Interviewer: How does this 81-residue minibinder sit on its target, the Ig-like V-type domain of mouse butyrophilin-like protein 9?

Target: DKVWVLGPEESILARVGEAVEFPCRLSSYQDAEHMEIRWFRAQVSNVVYLYQEPQGRSSLQMAQFRNRTLFEAYDIAEGSVNLHILKVLPSDEGRYGCRFLSDNFSGEATWELE

Starting design: MKEEKKELARALKEYLYEKGEELNSSVKVVLKFLIRVLEMPSPSKIKKQAKSLEKALKYIKENRDEFPEVADLIFRVLKLR

Predicted complex (target, then binder):
Amino acid sequence: DKVWVLGPEESILARVGEAVEFPCRLSSYQDAEHMEIRWFRAQVSNVVYLYQEPQGRSSLQMAQFRNRTLFEAYDIAEGSVNLHILKVLPSDEGRYGCRFLSDNFSGEATWELE
Amino acid sequence: MKEEKKELARALKEYLYEKGEELNSSVKVVLKFLIRVLEMPSPSKIKKQAKSLEKALKYIKENRDEFPEVADLIFRVLKLR
């Protein structure tokens, strides 16, 4: 069966200074612990947050997000993860996405933060 | 120690219930995250959240004025500075 990535609503409205959530999951409820999971802005090279075992790669994270992201992996064994962006700024507006990547799978979803 | 962490989680839930409408959503996110970690039964799941826990505690430490009444309790129970 086909597996795809599900992200948040197509368009998310956020208020300056508040938090916003970017939940992402696999449609099949499969374990994603060993996958690379990346939240990006505009294009995949602009890393908002990167999850990759055996450890995080905060040096790859864009500096403006380094201290304003909180990653949740409570349900990663079922293919679900969540990223919080804290203290949203006007400059955060734009297109975002998340990508799940492994040896035999690649998928992404995108949305707009307003 | 285990009971102290459960008591802390309960106190934070009560704080959120009482003050939630007055709190900034970033503050609520951090507190809700901490509550969830404090209530986790599995050491392996807690280890997967270790980096996020460090970030959450750093956020509380750097923004102490936004966590009135609870910041000192959190650091005392978790034995942080």

Designer: All structures and outcomes here are computed predictions, untested by experiment. The binder's second helix runs from target E18 across H84 and L86 to Y74. Its third helix stretches from target E33 and G56 past F71 to K87.

Interviewer: Binder V29 rests against target H84 and L86. Weaker or stronger: the binder with V29S?

Designer: Weaker, by prediction. Serine hydrogen-bonds to target H84 but leaves L86, and binder S25 loses its hydrogen bonds to target E18. This spot probably needs nonpolar contact.

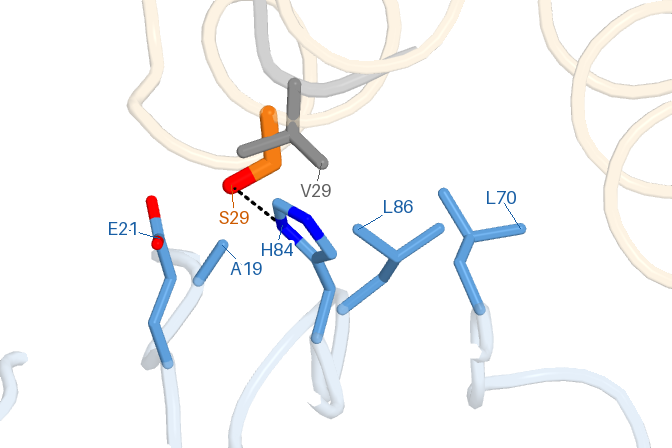
V29S near target H84 and L86, with the old side chain gray, the new one orange and target residues blue. Dashes in these pictures mark polar contacts in a single prediction; the text goes by what most predictions agree on, which may be fewer bonds.

Interviewer: Binder V30 grazes target L86, R36 lies against target Y74, and K55 skims the target around R66 and T69. Would the V30W, R36L, K55R mutant be preferred over the running best?

Designer: No, the reference is predicted to bind far better. The mutant has no reliable placement, so contacts can't show which replacement is responsible.

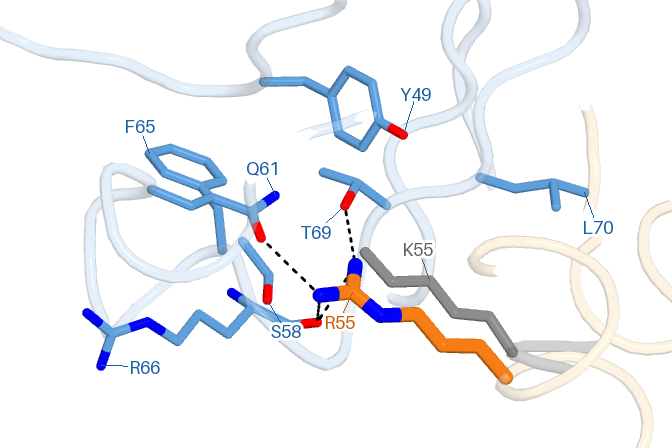
K55R among target Y49, Q61, R66, T69 and L70.

Interviewer: Binder S26 meets target L86 and the K87 backbone, V30 grazes target L86, and Q49 leans on target A73 and Y74. What's the verdict on S26N, V30F and Q49R together?

Designer: Unfavorable, with weaker predicted binding. Asparagine adds a hydrogen bond to the target's G17 backbone, phenylalanine covers target L70 and L86, and arginine bonds to the backbone of target A73 and Y74. However, binder K51 and Y59 lose packing, so the added bulk may displace the third helix.

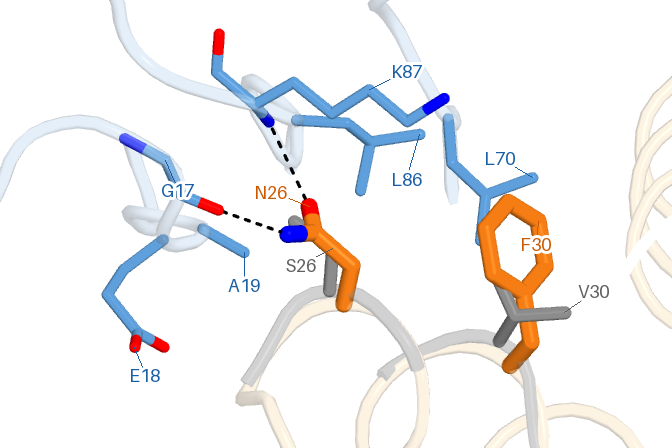
S26N and V30F beside target G17, L70, L86 and K87.

Interviewer: Binder Q49 leans on target A73 and Y74. Before I put Q49H on the order sheet, does it hurt binding?

Designer: No, it's predicted to be essentially neutral. Histidine keeps those neighbors, adds target E72 and hydrogen-bonds to the A73 backbone, without evident benefit here.

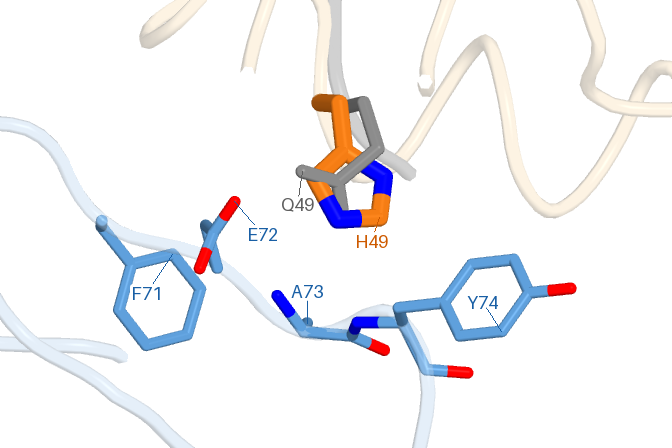
Q49H beside target E72, A73 and Y74.

Interviewer: Binder V29 contacts target H84 and L86, M40 target Y74, and Y59 target L86 and K87. Would the V29T, M40Q, Y59W mutant bind weaker than the running best, or stronger?

Designer: Probably neither; they're modelled as roughly equal. Threonine and tryptophan preserve the packing, while glutamine only brushes target Y74. Threonine's valine-like shape may explain why it's tolerated.

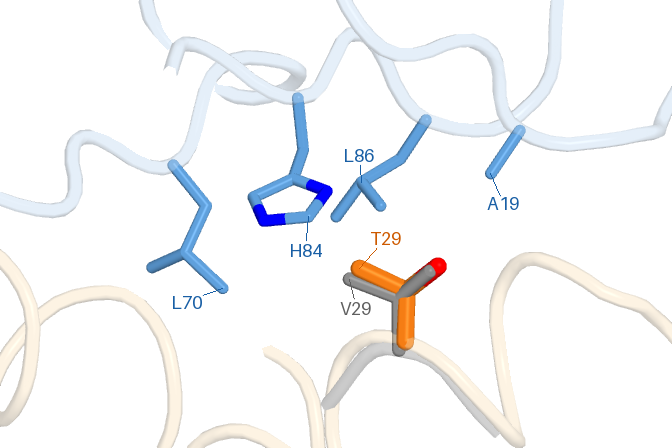
V29T near target H84 and L86.

Interviewer: Binder A56 just reaches target L70. I'm tempted to drop A56I from the panel. Would I miss a better binder?

Designer: No, drop it; predicted binding declines. Isoleucine presses against target L70, but binder K51 loses its packing with target G56. Perhaps the larger residue shifts the helix.

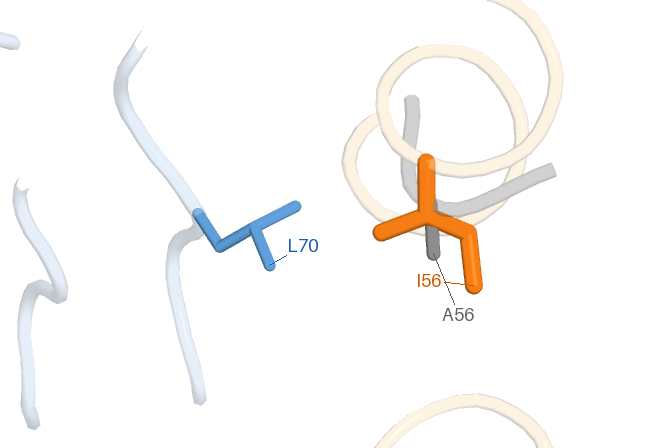
A56I next to target L70.

Interviewer: Binder S25 hydrogen-bonds to target E18 and the A19 backbone, A56 grazes target L70, and Y59 covers target L86 and K87. Weaker or stronger with S25R, A56I and Y59Q?

Designer: Far weaker, by prediction, with no dependable binding arrangement. Losing serine's hydrogen bonds or tyrosine's packing could compound the cost of A56I.

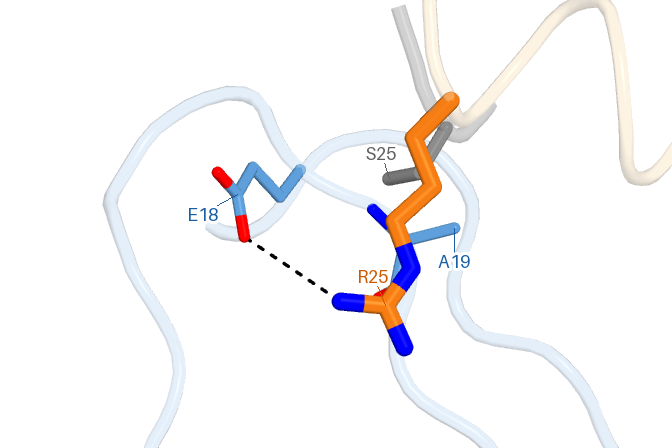
S25R beside target E18 and A19.

Interviewer: Binder E66 forms a salt bridge with target K87. Would E66W be preferred over the running best?

Designer: No, the reference is expected to bind better. Tryptophan finds no lasting partner, and binder K51 leaves target G56, so the cost may go beyond the lost charge pair.

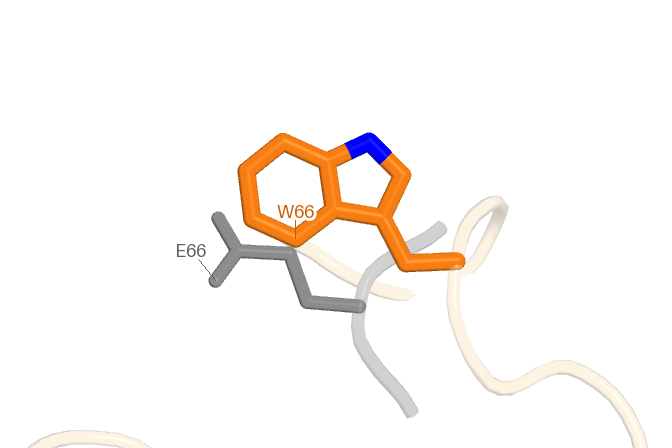
E66W, with the old binder laid onto the new pose and no target residue close enough to draw.

Interviewer: Binder N63 hydrogen-bonds to target K87. What's the verdict on N63Y?

Designer: Unfavorable: computed binding weakens. Tyrosine scarcely reaches target K87, and binder E66 loses its salt bridge too. The ring probably fits this polar cluster poorly.

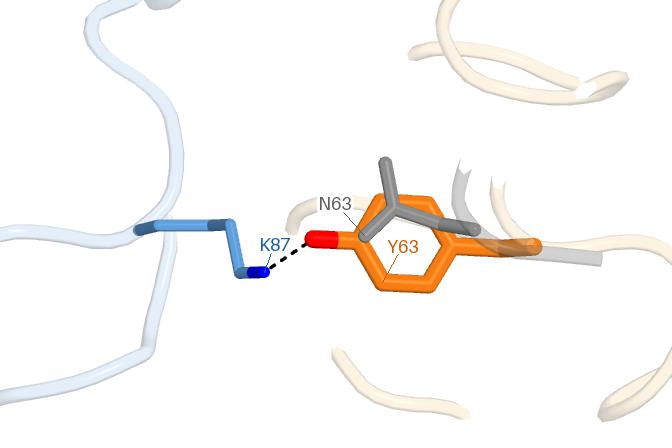
N63Y near target K87.

Interviewer: Back to binder V29, against target H84 and L86. Before I order V29L, does it hurt binding?

Designer: Yes, predicted binding suffers badly. No convincing pose emerges. With serine weaker and threonine tolerated, I infer a snug site suited to a compact, beta-branched side chain.

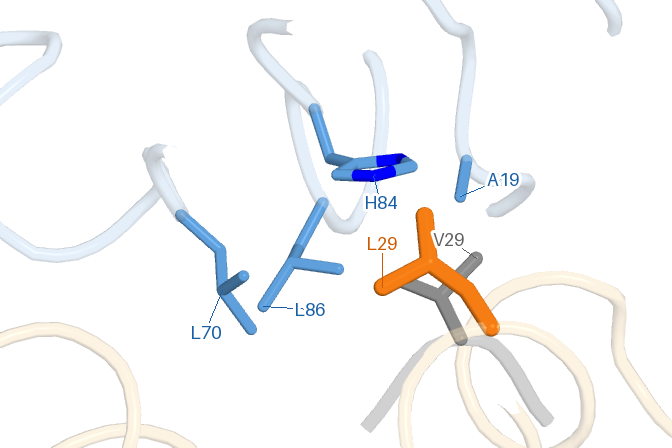
V29L among target A19, L70, H84 and L86.

Interviewer: Binder S26 and Y59 both contact target L86 and K87, while F33 lies across target L70, E72 and Y74. Would the S26A, F33N, Y59R mutant bind weaker or stronger?

Designer: Much weaker, the prediction says. It can't be placed with confidence. Removing aromatic packing is a plausible cause, though no replacement is isolated.

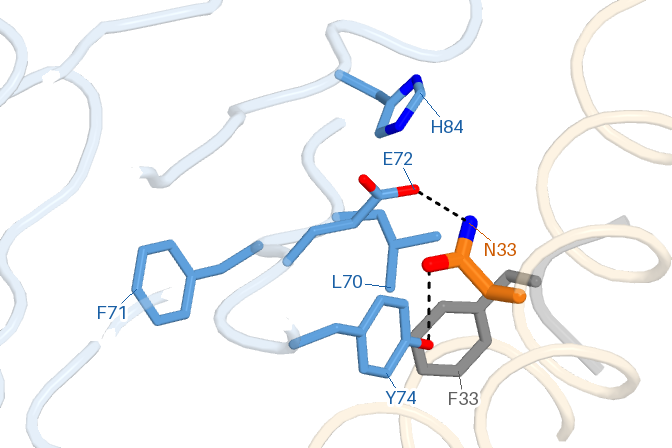
F33N near target L70, E72 and Y74.

Interviewer: Binder K48 makes a salt bridge with target E33. Would dropping K48H mean missing a better binder?

Designer: No, it's predicted to bind about the same. Histidine stays against target E33, and a hydrogen bond may stand in for the salt bridge.

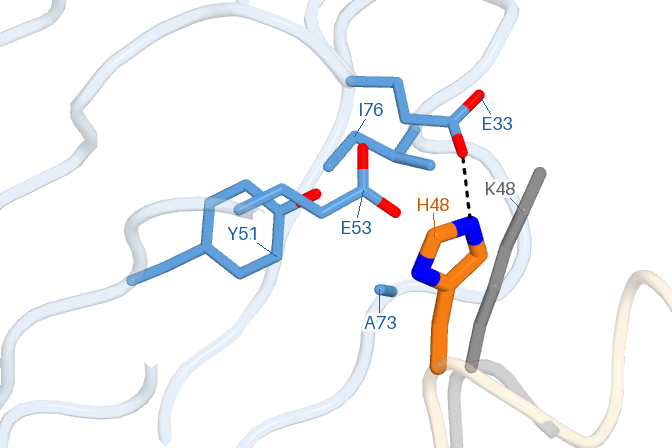
K48H near target E33, Y51 and I76.

Interviewer: Binder K48 pairs with target E33, K51 hydrogen-bonds to the target's G56 backbone, and E66 pairs with target K87. Weaker or stronger with K48L, K51M and E66D?

Designer: Neither, as modelled. Leucine and methionine retain packing with target E33 and G56, while aspartate hardly reaches K87. Those salt bridges seem dispensable in this combination.

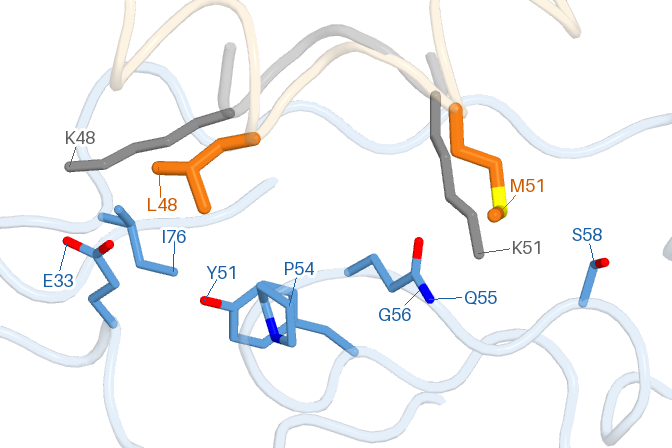
K51M and K48L near target E33 and G56.

Interviewer: Binder K47 has no stable target contact, K51 meets target G56, and K55 skims target Y49, Q61, R66, T69 and L70. Would the K47E, K51R, K55V mutant be preferred over the running best, still the starting design?

Designer: Yes, it's predicted to bind better and becomes the running best. Glutamate rests against target P54, arginine hydrogen-bonds to target S58, and valine meets target N67 and L70. Binder K58 also reaches target N67, although E66 loses its salt bridge. The third helix may seat more closely, but the credit belongs to the set.

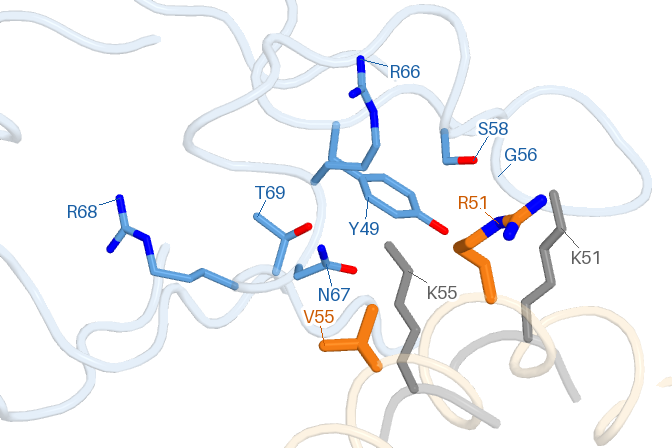
K51R and K55V near target G56, S58, R66 and N67.

Interviewer: Binder Q49 now hydrogen-bonds to the backbone of target F71 and A73. What's the verdict on Q49H here?

Designer: Favorable: predicted binding improves, so it's carried forward. Histidine lies against target E72, A73 and Y74 and bonds to the A73 backbone, just as when it was neutral. Its contacts don't explain the difference; the neighboring replacements may position it better.

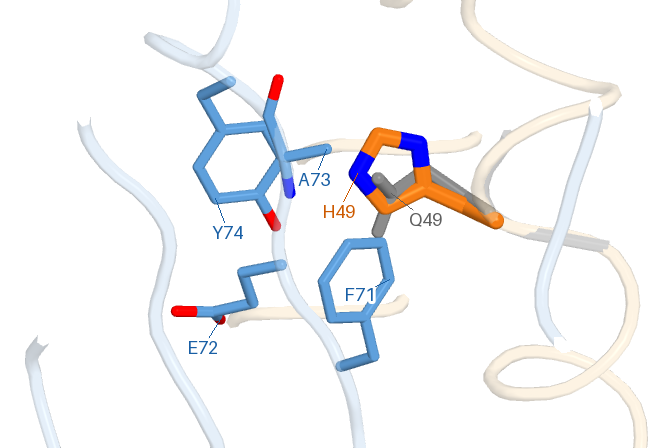
Q49H alongside target F71, E72, A73 and Y74.

Interviewer: Binder M1 and E21 make no lasting target contact, while K48 pairs with target E33 and touches I76. Before I order M1G, E21P and K48R together, do they hurt binding?

Designer: No, they're predicted to help, and all join the running best. Arginine keeps lysine's contacts and adds target Y51 and A73, while glycine and proline stay off the interface. Arginine's broad, charged end may suit this patch, but its effect isn't isolated.

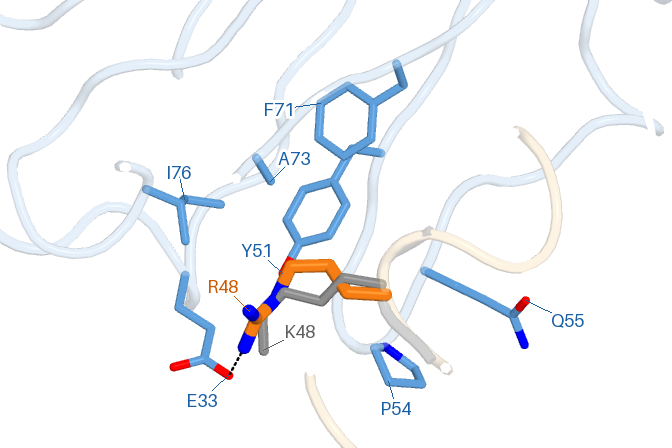
K48R among target E33, Y51, A73 and I76.

Interviewer: Binder S25 hydrogen-bonds to target E18 and A19, A50 brushes target Q55, and Y59 rests on target K87. Would the S25L, A50L, Y59T mutant bind weaker or stronger?

Designer: Weaker, most likely, going by the prediction. Binder L25 touches the same residues without hydrogen bonds, L50 remains marginal, and T59 only grazes target L86. Binder N63 also loses its bond to target K87. That end of the interface probably loosens.

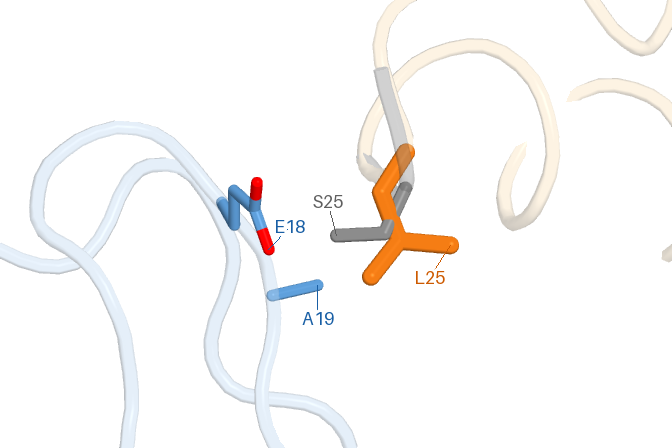
S25L beside target E18 and A19.

Interviewer: That leaves binder A50 brushing target Q55. If I drop A50Y, would I miss a better binder?

Designer: No, expected binding is about the same. Tyrosine also only skims target Q55, suggesting a peripheral position.

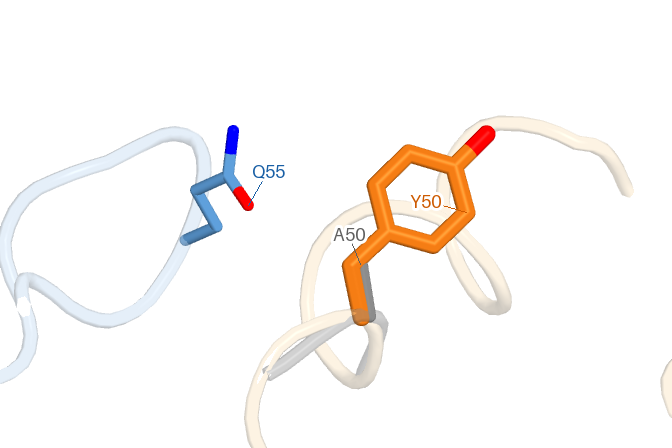
A50Y near target Q55.

Interviewer: Which design is best overall?

Designer: The one carrying M1G, E21P, K47E, K48R, Q49H, K51R and K55V. It's predicted to bind far better than the start, with a confidently modelled interface.

Final design: GKEEKKELARALKEYLYEKGPELNSSVKVVLKFLIRVLEMPSPSKIERHARSLEVALKYIKENRDEFPEVADLIFRVLKLR

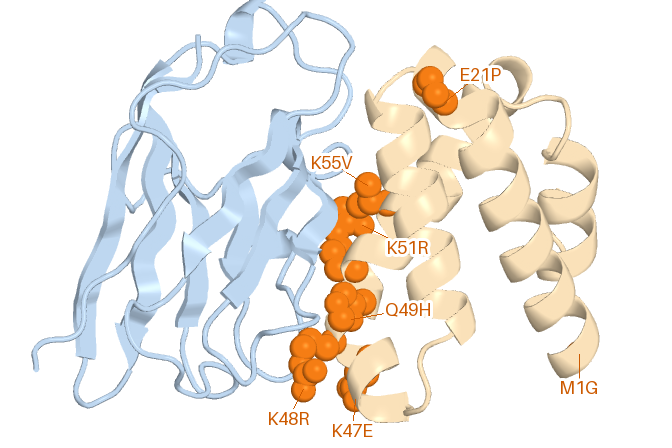
The whole final complex, with the target pale blue, the binder pale orange and side chains that differ from the start as orange spheres.

Interviewer: What does this target want from a binder?

Designer: On the second helix, the predictions favor small hydrogen-bonding residues at 25 and 26, facing target E18 and the K87 backbone, and a compact, beta-branched residue at 29 against target H84 and L86. Aromatic F33 over target L70 looks worth keeping, though it changes only in a combination, as do the serines.

On the third helix, they favor arginine at 48 by target E33, and glutamate, arginine and valine at 47, 51 and 55, toward target P54, S58 and N67, all supported only as parts of sets. With that trio present, they prefer histidine at 49, against target E72 to Y74. Near target K87, they favor keeping an aromatic at 59 and asparagine at 63. They argue against serine or leucine at binder position 29, and against extra bulk at 56, 63 or 66.